The target is a peptidase M15A C-terminal domain-containing protein, and the sequence shown may be a single domain of it. The binder is a nanobody.

Target sequence: MLITPHFTLDEMTVSQLAAREGFDNAPPLEARANLQLLCGALEQVRALFDAPIIISSGYRSERVNRLIGGASDSQHVQGLAADFTVIEVSPRETVRRISKSAVPFDQLILEFDRWVHLSVTRGTPRRQVLTMRKGSGYLAGLQ

Starting nanobody: QVQLQESGGGLVQAGGSLRLSCAASGNILSLYINGWYRQAPGKEREFVAAINFLGATKYADSVKGRFTISRDNAKNTVYLQMNSLKPEDTAVYYCASDFGRYWGQGTQVTVSS

Predicted structure:
């Protein structure tokens, strides 16, 4: 089931934890609507790099989010955030180019030099760029 | 220098199966996306499948449901299980690491009708 031309509901709701533990990670209607907005931004990312995107985490139910230790106010719980990588583009370079582009985002985070977290909002976007490292936590900007 | 080495290619009848392996020699830099690409004669290299270190996978539409990428962390080896092979799958298959910085030599897969 396509949300947008390159992103399916299945990949945006994938949870290996939920599958392994035998419960679902189905988004409620509000999160489904938010996934449309998020995937619109992800289509712009895909176009920016002209390369496929591997989604590691999109929507997380409150249960999935709690079990992986996510923040209680995580935008993943609302269907407004994705963790991803771009084929043949490093996560650092991905953040660098998105941050200088017209791609809409609320938060853009380089996480552990391993993946990118991008969130969107229906309100006024912060366009906040962060770097997450073990030990130091969140750092302002692309570090 | 790091070398990626593919194995498991060969000649197979249509409908058959092959399993490709990719392992690194020397200094292993397998902290990045490991992917499979292929190049048929006279065509550009195309994406086939990728797996990242979070275990998420992506497939080209032409291979979805027939090919499976997997990773054995203990052996630091990435595999491509290819089922229901078609003549259109004939190509040299390459593995790649470190966001395309390291590439293997390629292994020939030939699917006869």
């Amino acid at each position: 089931m396509l949300i947008t031309p390159h992103f399916t509901l299945d990949e945006m709701t994938v949870s290996q934890l939920a599958a392994r533990e035998g419960f679902d990670n189905a988004p409620p209607l509000e999160a489904r609507a938010n996934l449309q907005l998020l995937c619109g931004a992800l289509e712009q990312v895909r176009a920016l790099f002209d390369a496929p995107i591997i989604i590691s985490s999109g929507y997380r139910s409150e249960r999935v989010n709690r079990l992986i230790g996510g923040a209680s106010d995580s935008q993943h719980v609302q269907g407004l955030a994705a963790d991803f990588t771009v084929i043949e583009v490093s996560p650092r370079e991905t953040v660098r180019r998105i941050s200088k582009s017209a791609v809409p985002f609320d938060q853009l985070i380089l996480e552990f030099d391993r993946w990118v977290h991008l969130s969107v909002t229906r309100g006024t976007p912060r366009r906040q760029v962060l770097t997450m490292r073990k030990g130091s936590g969140y750092l302002a900007g692309l570090q | 220098q790091v070398q990626l080495q593919e194995s498991g290619g060969g000649l197979v009848q249509a409908g058959g199966s092959l399993r490709l392996s990719c392992a690194a020699s020397g200094n292993i830099l397998s902290l990045y996306i490991n992917g499979w690409y292929r190049q048929a004669p006279g065509k550009e290299r195309e994406f086939v499948a990728a797996i990242n270190f979070l275990g998420a996978t992506k497939y080209a539409d032409s291979v979805k449901g027939r090919f499976t990428i997997s990773r054995d962390n203990a052996k630091n080896t990435v595999y491509l299980q290819m089922n229901s092979l078609k003549p259109e799958d004939t190509a040299v298959y390459y593995c790649a690491s470190d966001f395309g910085r390291y590439w293997g030599q390629g292994t020939q897969v030939t699917v006869s009708s």

The site centres on target strands carrying I54, S56, T85, R114 and W115, flanked by helical E11 and a loop containing I87, E88 and S90. Numbering is sequential along each chain rather than by an antibody scheme, and residues belong to the binder unless marked as the target's. The structures are computed, so read every change in binding as a prediction, not a measurement. The starting nanobody serves as the current lead until a variant improves on it.

## Trial 1: L54D/F99L

L54 in CDR2 lies against target S56 and W115, while F99 in CDR3 covers the target loop from E88 to P91. With both replaced, predicted binding is weaker. No reliable binding geometry emerges, so neither the added charge nor the missing ring can be singled out.

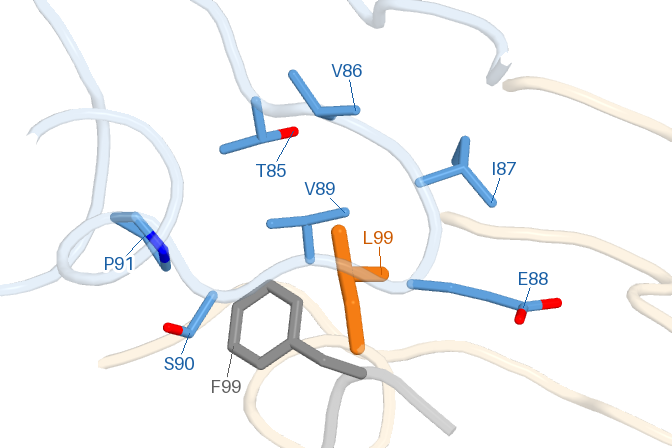
F99L beside target T85 to P91, with the old side chain gray, the new one orange and target residues blue. In every panel, a dashed line is a polar contact in that particular model; only those that persist from model to model count as bonds in the text.

## Trial 2: L54I/K58H/F99L

The same two positions change along with K58 in CDR2, which forms a salt bridge with target E11, hydrogen-bonds to the backbone of target I53 and rests on target P52 and I54. Predicted affinity is far lower. The new contacts are uncertain, but histidine, shorter and mostly neutral, probably cannot reproduce lysine's salt bridge.

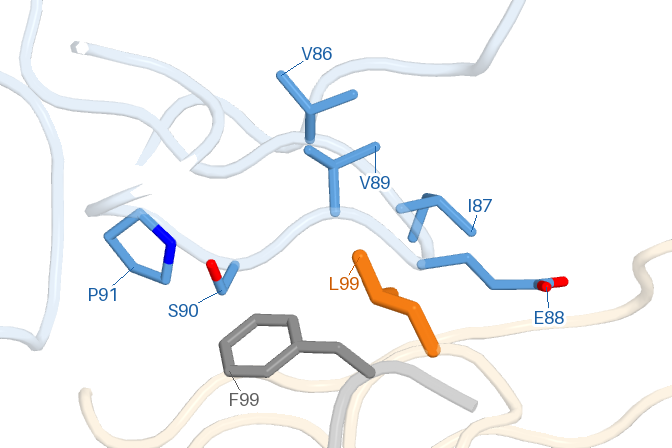
F99L near target V86 to P91, with the variant overlaid on the earlier pose.

## Trial 3: A56G

This substitution removes the methyl group of A56, a CDR2 residue that sits against target S56. The modelled interaction gets weaker, and the binder's placement becomes unclear. Losing a small contact, loosening the loop, or both could be responsible.

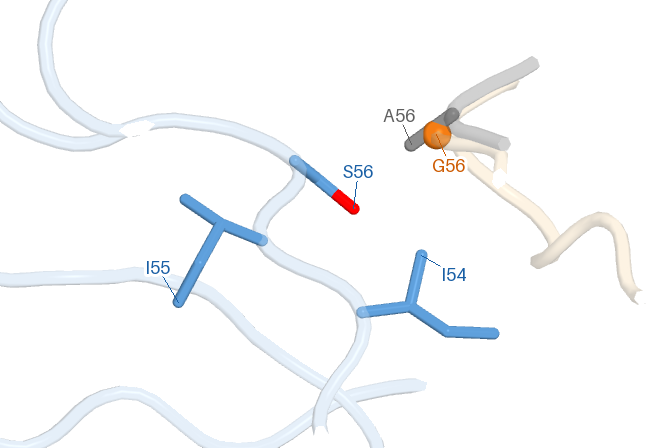
A56G beside target I54, I55 and S56.

## Trial 4: L31V

L31 in CDR1, which leans on target R114, becomes the shorter valine. Predicted binding is essentially unchanged, and the current lead keeps leucine. V31 makes no consistent target contact, suggesting that the original one contributes little.

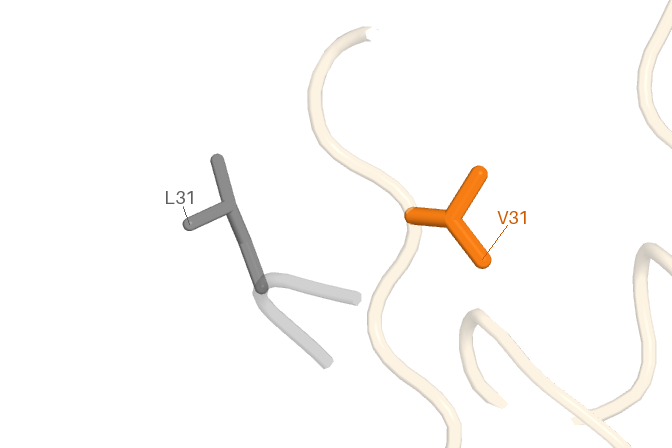
L31V with the old binder overlaid on the new pose and no target residue near enough to draw.

## Trial 5: L54F/K58M

Phenylalanine replaces the leucine beside target S56 and W115, and methionine replaces the lysine paired with target E11. Predicted binding is much weaker, with no dependable pose. Methionine keeps much of lysine's length but cannot form its salt bridge or side-chain hydrogen bond, a plausible cost, though L54F may contribute.

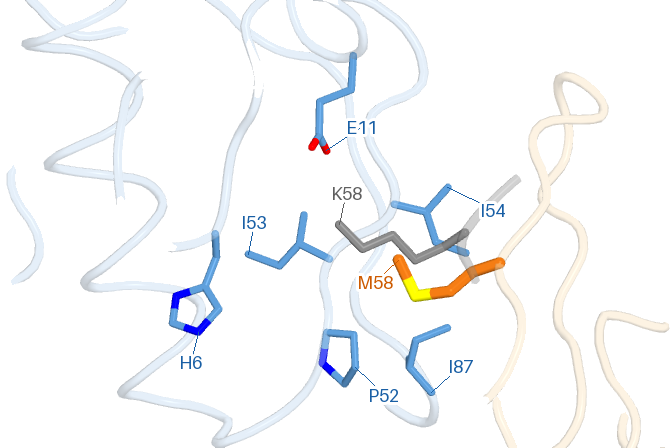
K58M among target H6, E11, P52, I53, I54 and I87.

## Trial 6: L54W/F99W

Tryptophan replaces both L54, next to target S56 and W115, and F99, on the target's E88 loop. The pair lowers predicted affinity. The binder cannot be placed with confidence, so crowding by either large ring is only a possibility.

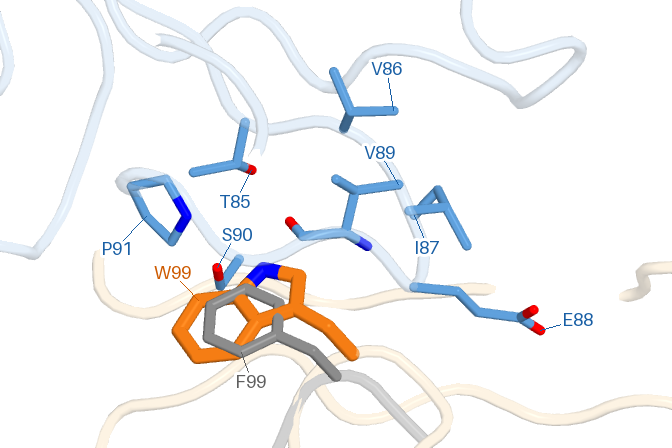
F99W alongside target T85 to P91.

## Trial 7: N52F/L54M

N52 in CDR2 hydrogen-bonds to target S56 and T85, close to where L54 meets target S56 and W115. Replacing both makes the modelled interaction far weaker. The new geometry is unresolved, but phenylalanine likely puts bulk where the target's two hydroxyls need a polar partner. The effect of L54M is not isolated.

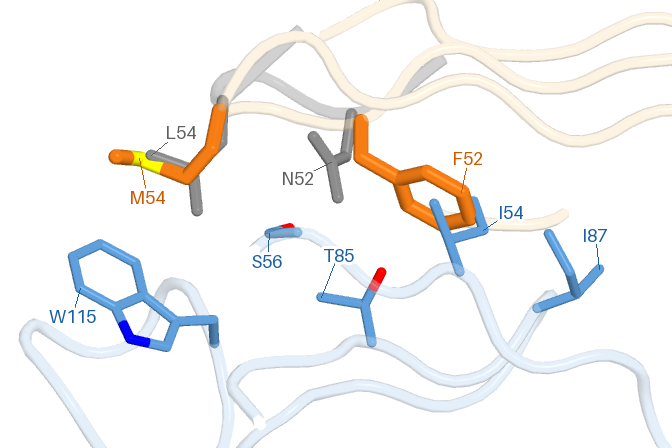
N52F/L54M near target I54, S56, T85, I87 and W115, with the variant overlaid on the earlier pose.

## Trial 8: F53Q/F99V

Two aromatic rings are removed: F53 in CDR2, which lies on target R114 and W115, and F99 on the target's E88 loop. Predicted binding comes out weaker, without a trustworthy pose. Either substitution could cost useful nonpolar contact.

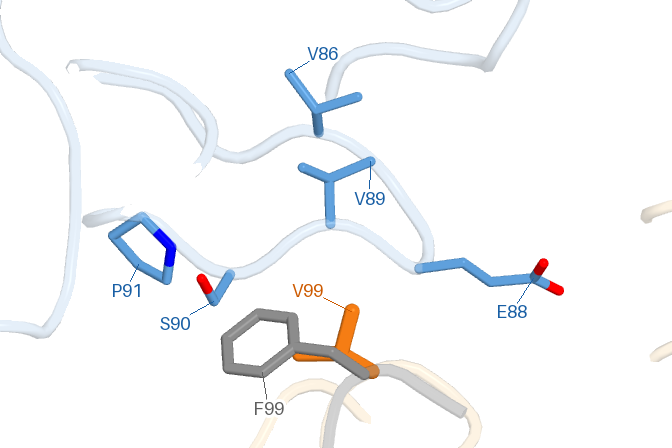
F99V beside target V86 and E88 to P91.

## Trial 9: A50F

A50 in CDR2 only grazes target I54 and I87, and here it gains a phenyl ring. Predicted affinity is much lower. No clear arrangement emerges, but the likeliest reading is that there is too little room for a ring, however hydrophobic the neighbours.

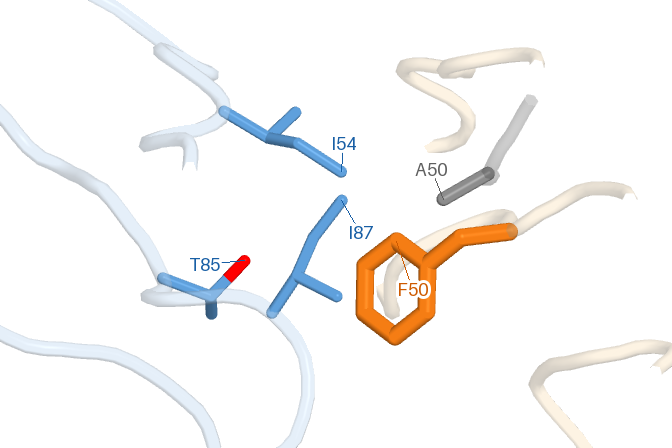
A50F facing target I54, T85 and I87.

## Trial 10: I33P

Proline replaces I33, a CDR1 residue resting on target I54 and T85. The modelled interaction gets far weaker and its geometry uncertain. Proline offers less hydrophobic reach and lacks a backbone NH, so it may both remove contact and distort the binder locally.

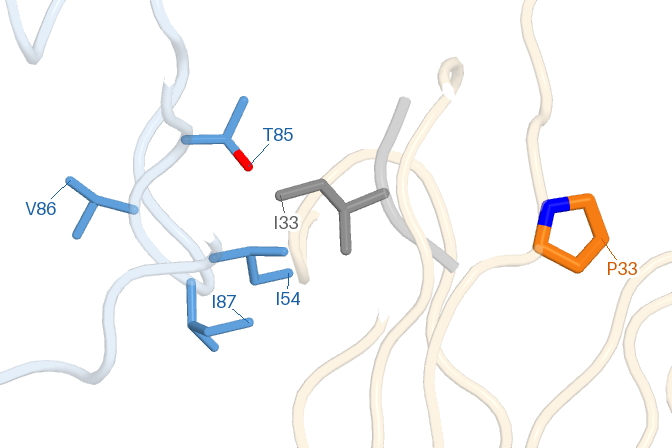
I33P near target I54 and T85 to I87, with the variant overlaid on the earlier pose.

## Trial 11: G55S/G100P

G55 in CDR2 hydrogen-bonds through its backbone to target Q16, while G100 in CDR3 has no lasting target contact. Predicted binding is stronger, and both substitutions enter the current lead.

S55 only brushes target Q16, as P100 does target E88. Elsewhere, L29 gains a backbone hydrogen bond to target R114, and F99 loses contact with target P91. These shifts do not clearly explain the gain, though replacing flexible glycines may steady the loops.

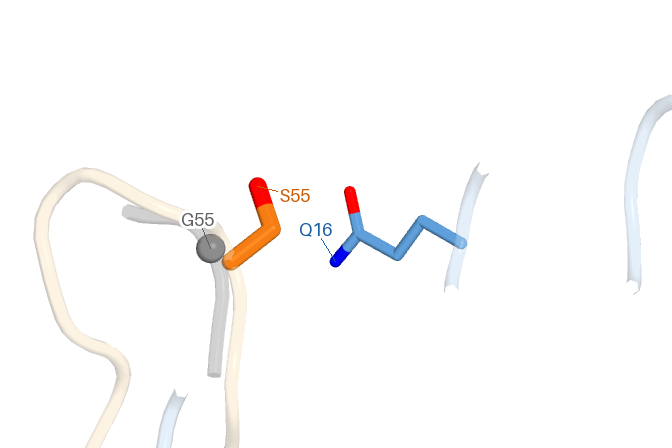
G55S beside target Q16.

## Trial 12: F53P

F53, the ring against target R114 and W115, becomes proline. Predicted affinity is lower than for the current lead. P53 still meets target R114 but not target W115, and the hydrogen bonds from L29 to target R114 and from K58 to target I53 disappear. New contacts of L31, A50 and N52 with target R114, I87 and T85, respectively, apparently cannot offset a lost ring and a possibly reshaped loop.

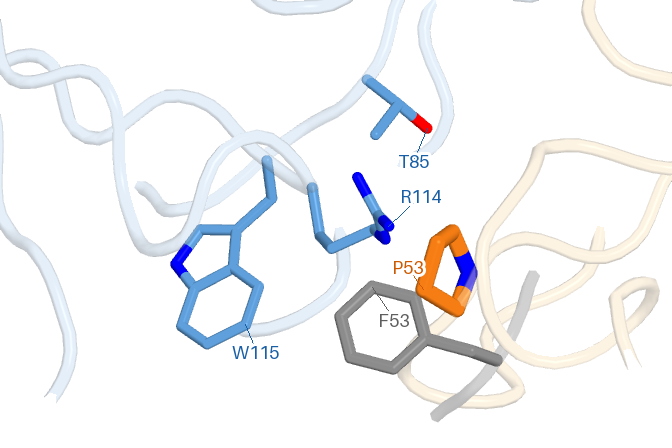
F53P with target T85, R114 and W115.

## Trial 13: L54Y/K58R/P100A

In the current lead, L54 touches target S56, K58 pairs with target E11 while lying along target P52 to I54, and P100 skims target E88. The triple substitution leaves predicted binding far weaker, with no credible pose. Arginine preserves the charge, so lysine's shape may matter, but either companion substitution could also be responsible.

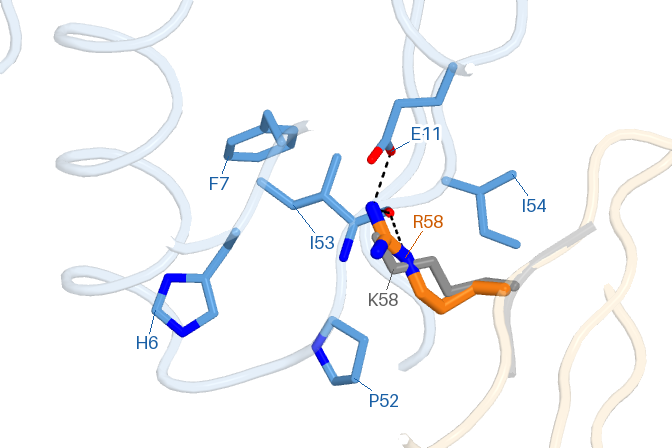
K58R among target H6, F7, E11 and P52 to I54.

## Trial 14: L29N/F99A

L29 in CDR1 makes a backbone hydrogen bond to target R114, and F99 covers target E88, V89 and S90. Predicted affinity is sharply lower, and the new contacts cannot be assigned. Since asparagine could keep a backbone bond, removal of the ring seems the likelier cause.

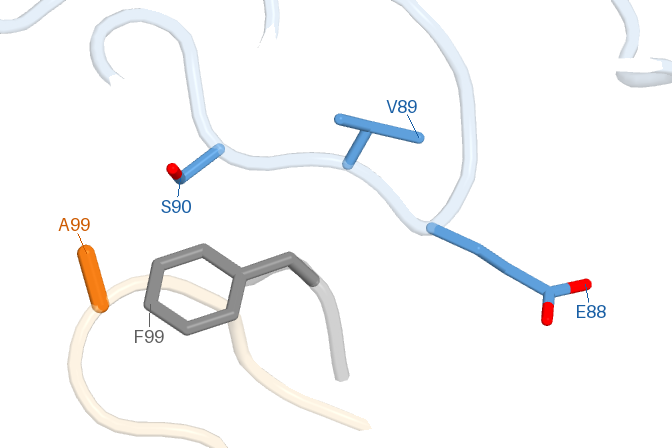
F99A near target E88, V89 and S90, with the variant overlaid on the earlier pose.

## Trial 15: N52D/S55A

N52 rests on target I54 in the current lead, and S55 lightly touches target Q16. With these substitutions the modelled interaction gets much weaker. There is no firm pose to inspect, but partly burying a charge beside an isoleucine could be costly, and losing the serine hydroxyl may add to that.

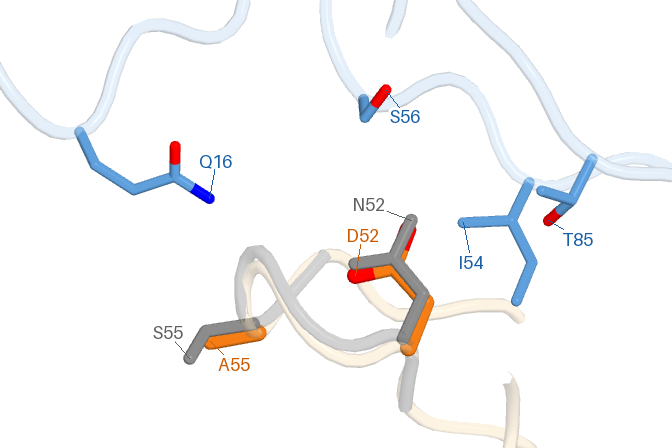
N52D/S55A with target Q16, I54, S56 and T85.

## Trial 16: A50G/L54E/F99Y

A50 just reaches target I54 and I87, L54 meets target S56, and F99 lies over target E88 to S90. Predicted affinity is higher, and the current lead takes all three substitutions.

G50 keeps the same faint contacts, and E54 lies against target S56 and W115. Y99 rests on target V89 and S90 and hydrogen-bonds to the backbone of that valine. Meanwhile, F53 loses target W115, and the hydrogen bonds from L29 to target R114 and from K58 to target I53 vanish. Keeping a ring while adding a hydroxyl may suit the target loop, but the credit cannot be divided among the three.

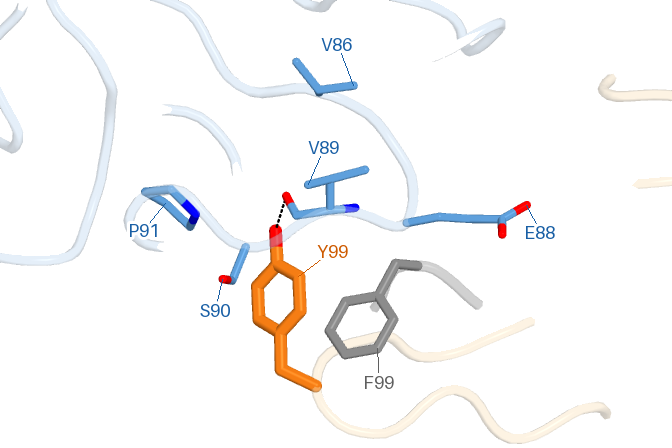
F99Y near target V86 and E88 to P91, with the old binder overlaid on the new pose.

## Trial 17: N52A/Y99L

N52 now touches target I54 and hydrogen-bonds to target S56 and T85, while Y99 engages target V89 and S90. Predicted binding is far weaker, and the binder has no well-defined placement. Neither new side chain can form hydrogen bonds and both are smaller, which probably explains the loss.

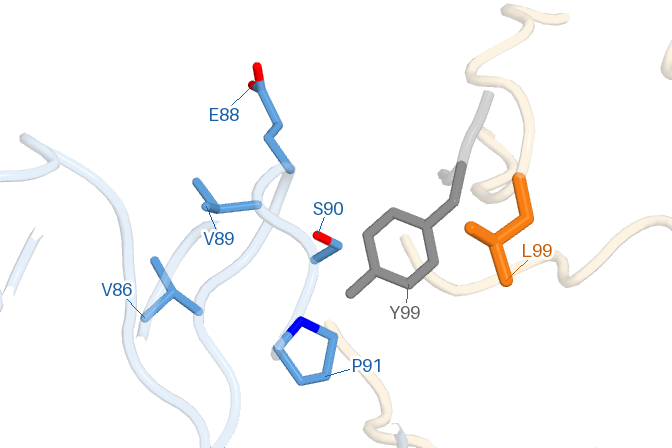
Y99L near target V86 and E88 to P91, with the variant overlaid on the earlier pose.

## Trial 18: G35A

G35 in CDR1, which has no persistent target contact, gains a methyl group. The modelled interaction gets stronger, and A35 joins the current lead. It has no persistent contact either, so the benefit is presumably indirect, perhaps through firmer packing within the nanobody.

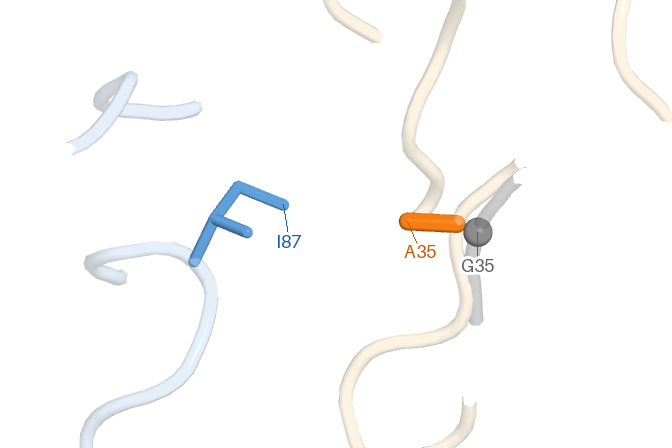
G35A with target I87.

## The resulting design

The best design overall carries G35A/A50G/L54E/G55S/F99Y/G100P. Its predicted binding is far stronger than that of the starting nanobody, and its interface is modelled with moderate confidence.

Final sequence: QVQLQESGGGLVQAGGSLRLSCAASGNILSLYINAWYRQAPGKEREFVAGINFESATKYADSVKGRFTISRDNAKNTVYLQMNSLKPEDTAVYYCASDYPRYWGQGTQVTVSS

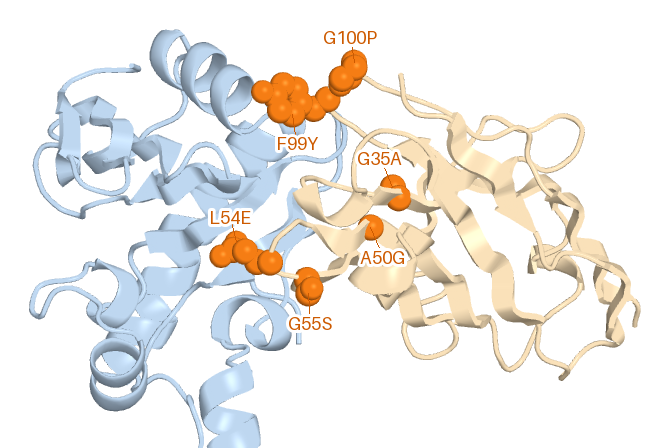
The whole final complex, with the target pale blue, the binder pale orange and side chains that differ from the start as orange spheres.

## What this target wants from a binder

The predictions favor hydrophobic contact around a polar centre. In the final model, I33 covers target T85 and I87, framework F47 meets target P52 and I87, and F53 lays its ring on target R114. N52 hydrogen-bonds to target S56 and T85, and a small neutral amide appears to suit that spot. K58 reaches target E11 and the backbone of target H6. Every variant replacing N52 or K58 has far lower predicted affinity, although each carries other substitutions too.

Along the target's E88 loop, the predictions favor phenylalanine or tyrosine at position 99 over aliphatic residues or tryptophan, again judging from combined substitutions. Y99 ends up contacting only target S90, so its earlier hydrogen bond may not be essential. Target E88 itself is held by hydrogen bonds from Y37 and D98 and a salt bridge from R101, none of them tested by substitution. E54 hydrogen-bonds to target S56 and touches target W115, but its own contribution is unknown, as are those of S55 and P100.

Elsewhere, the models prefer small residues: alanine over glycine at positions 35 and 56, and glycine or alanine at 50. They argue against a bulky ring at 50, proline at 33 or 53, and giving up the polar contacts at 52 and 58.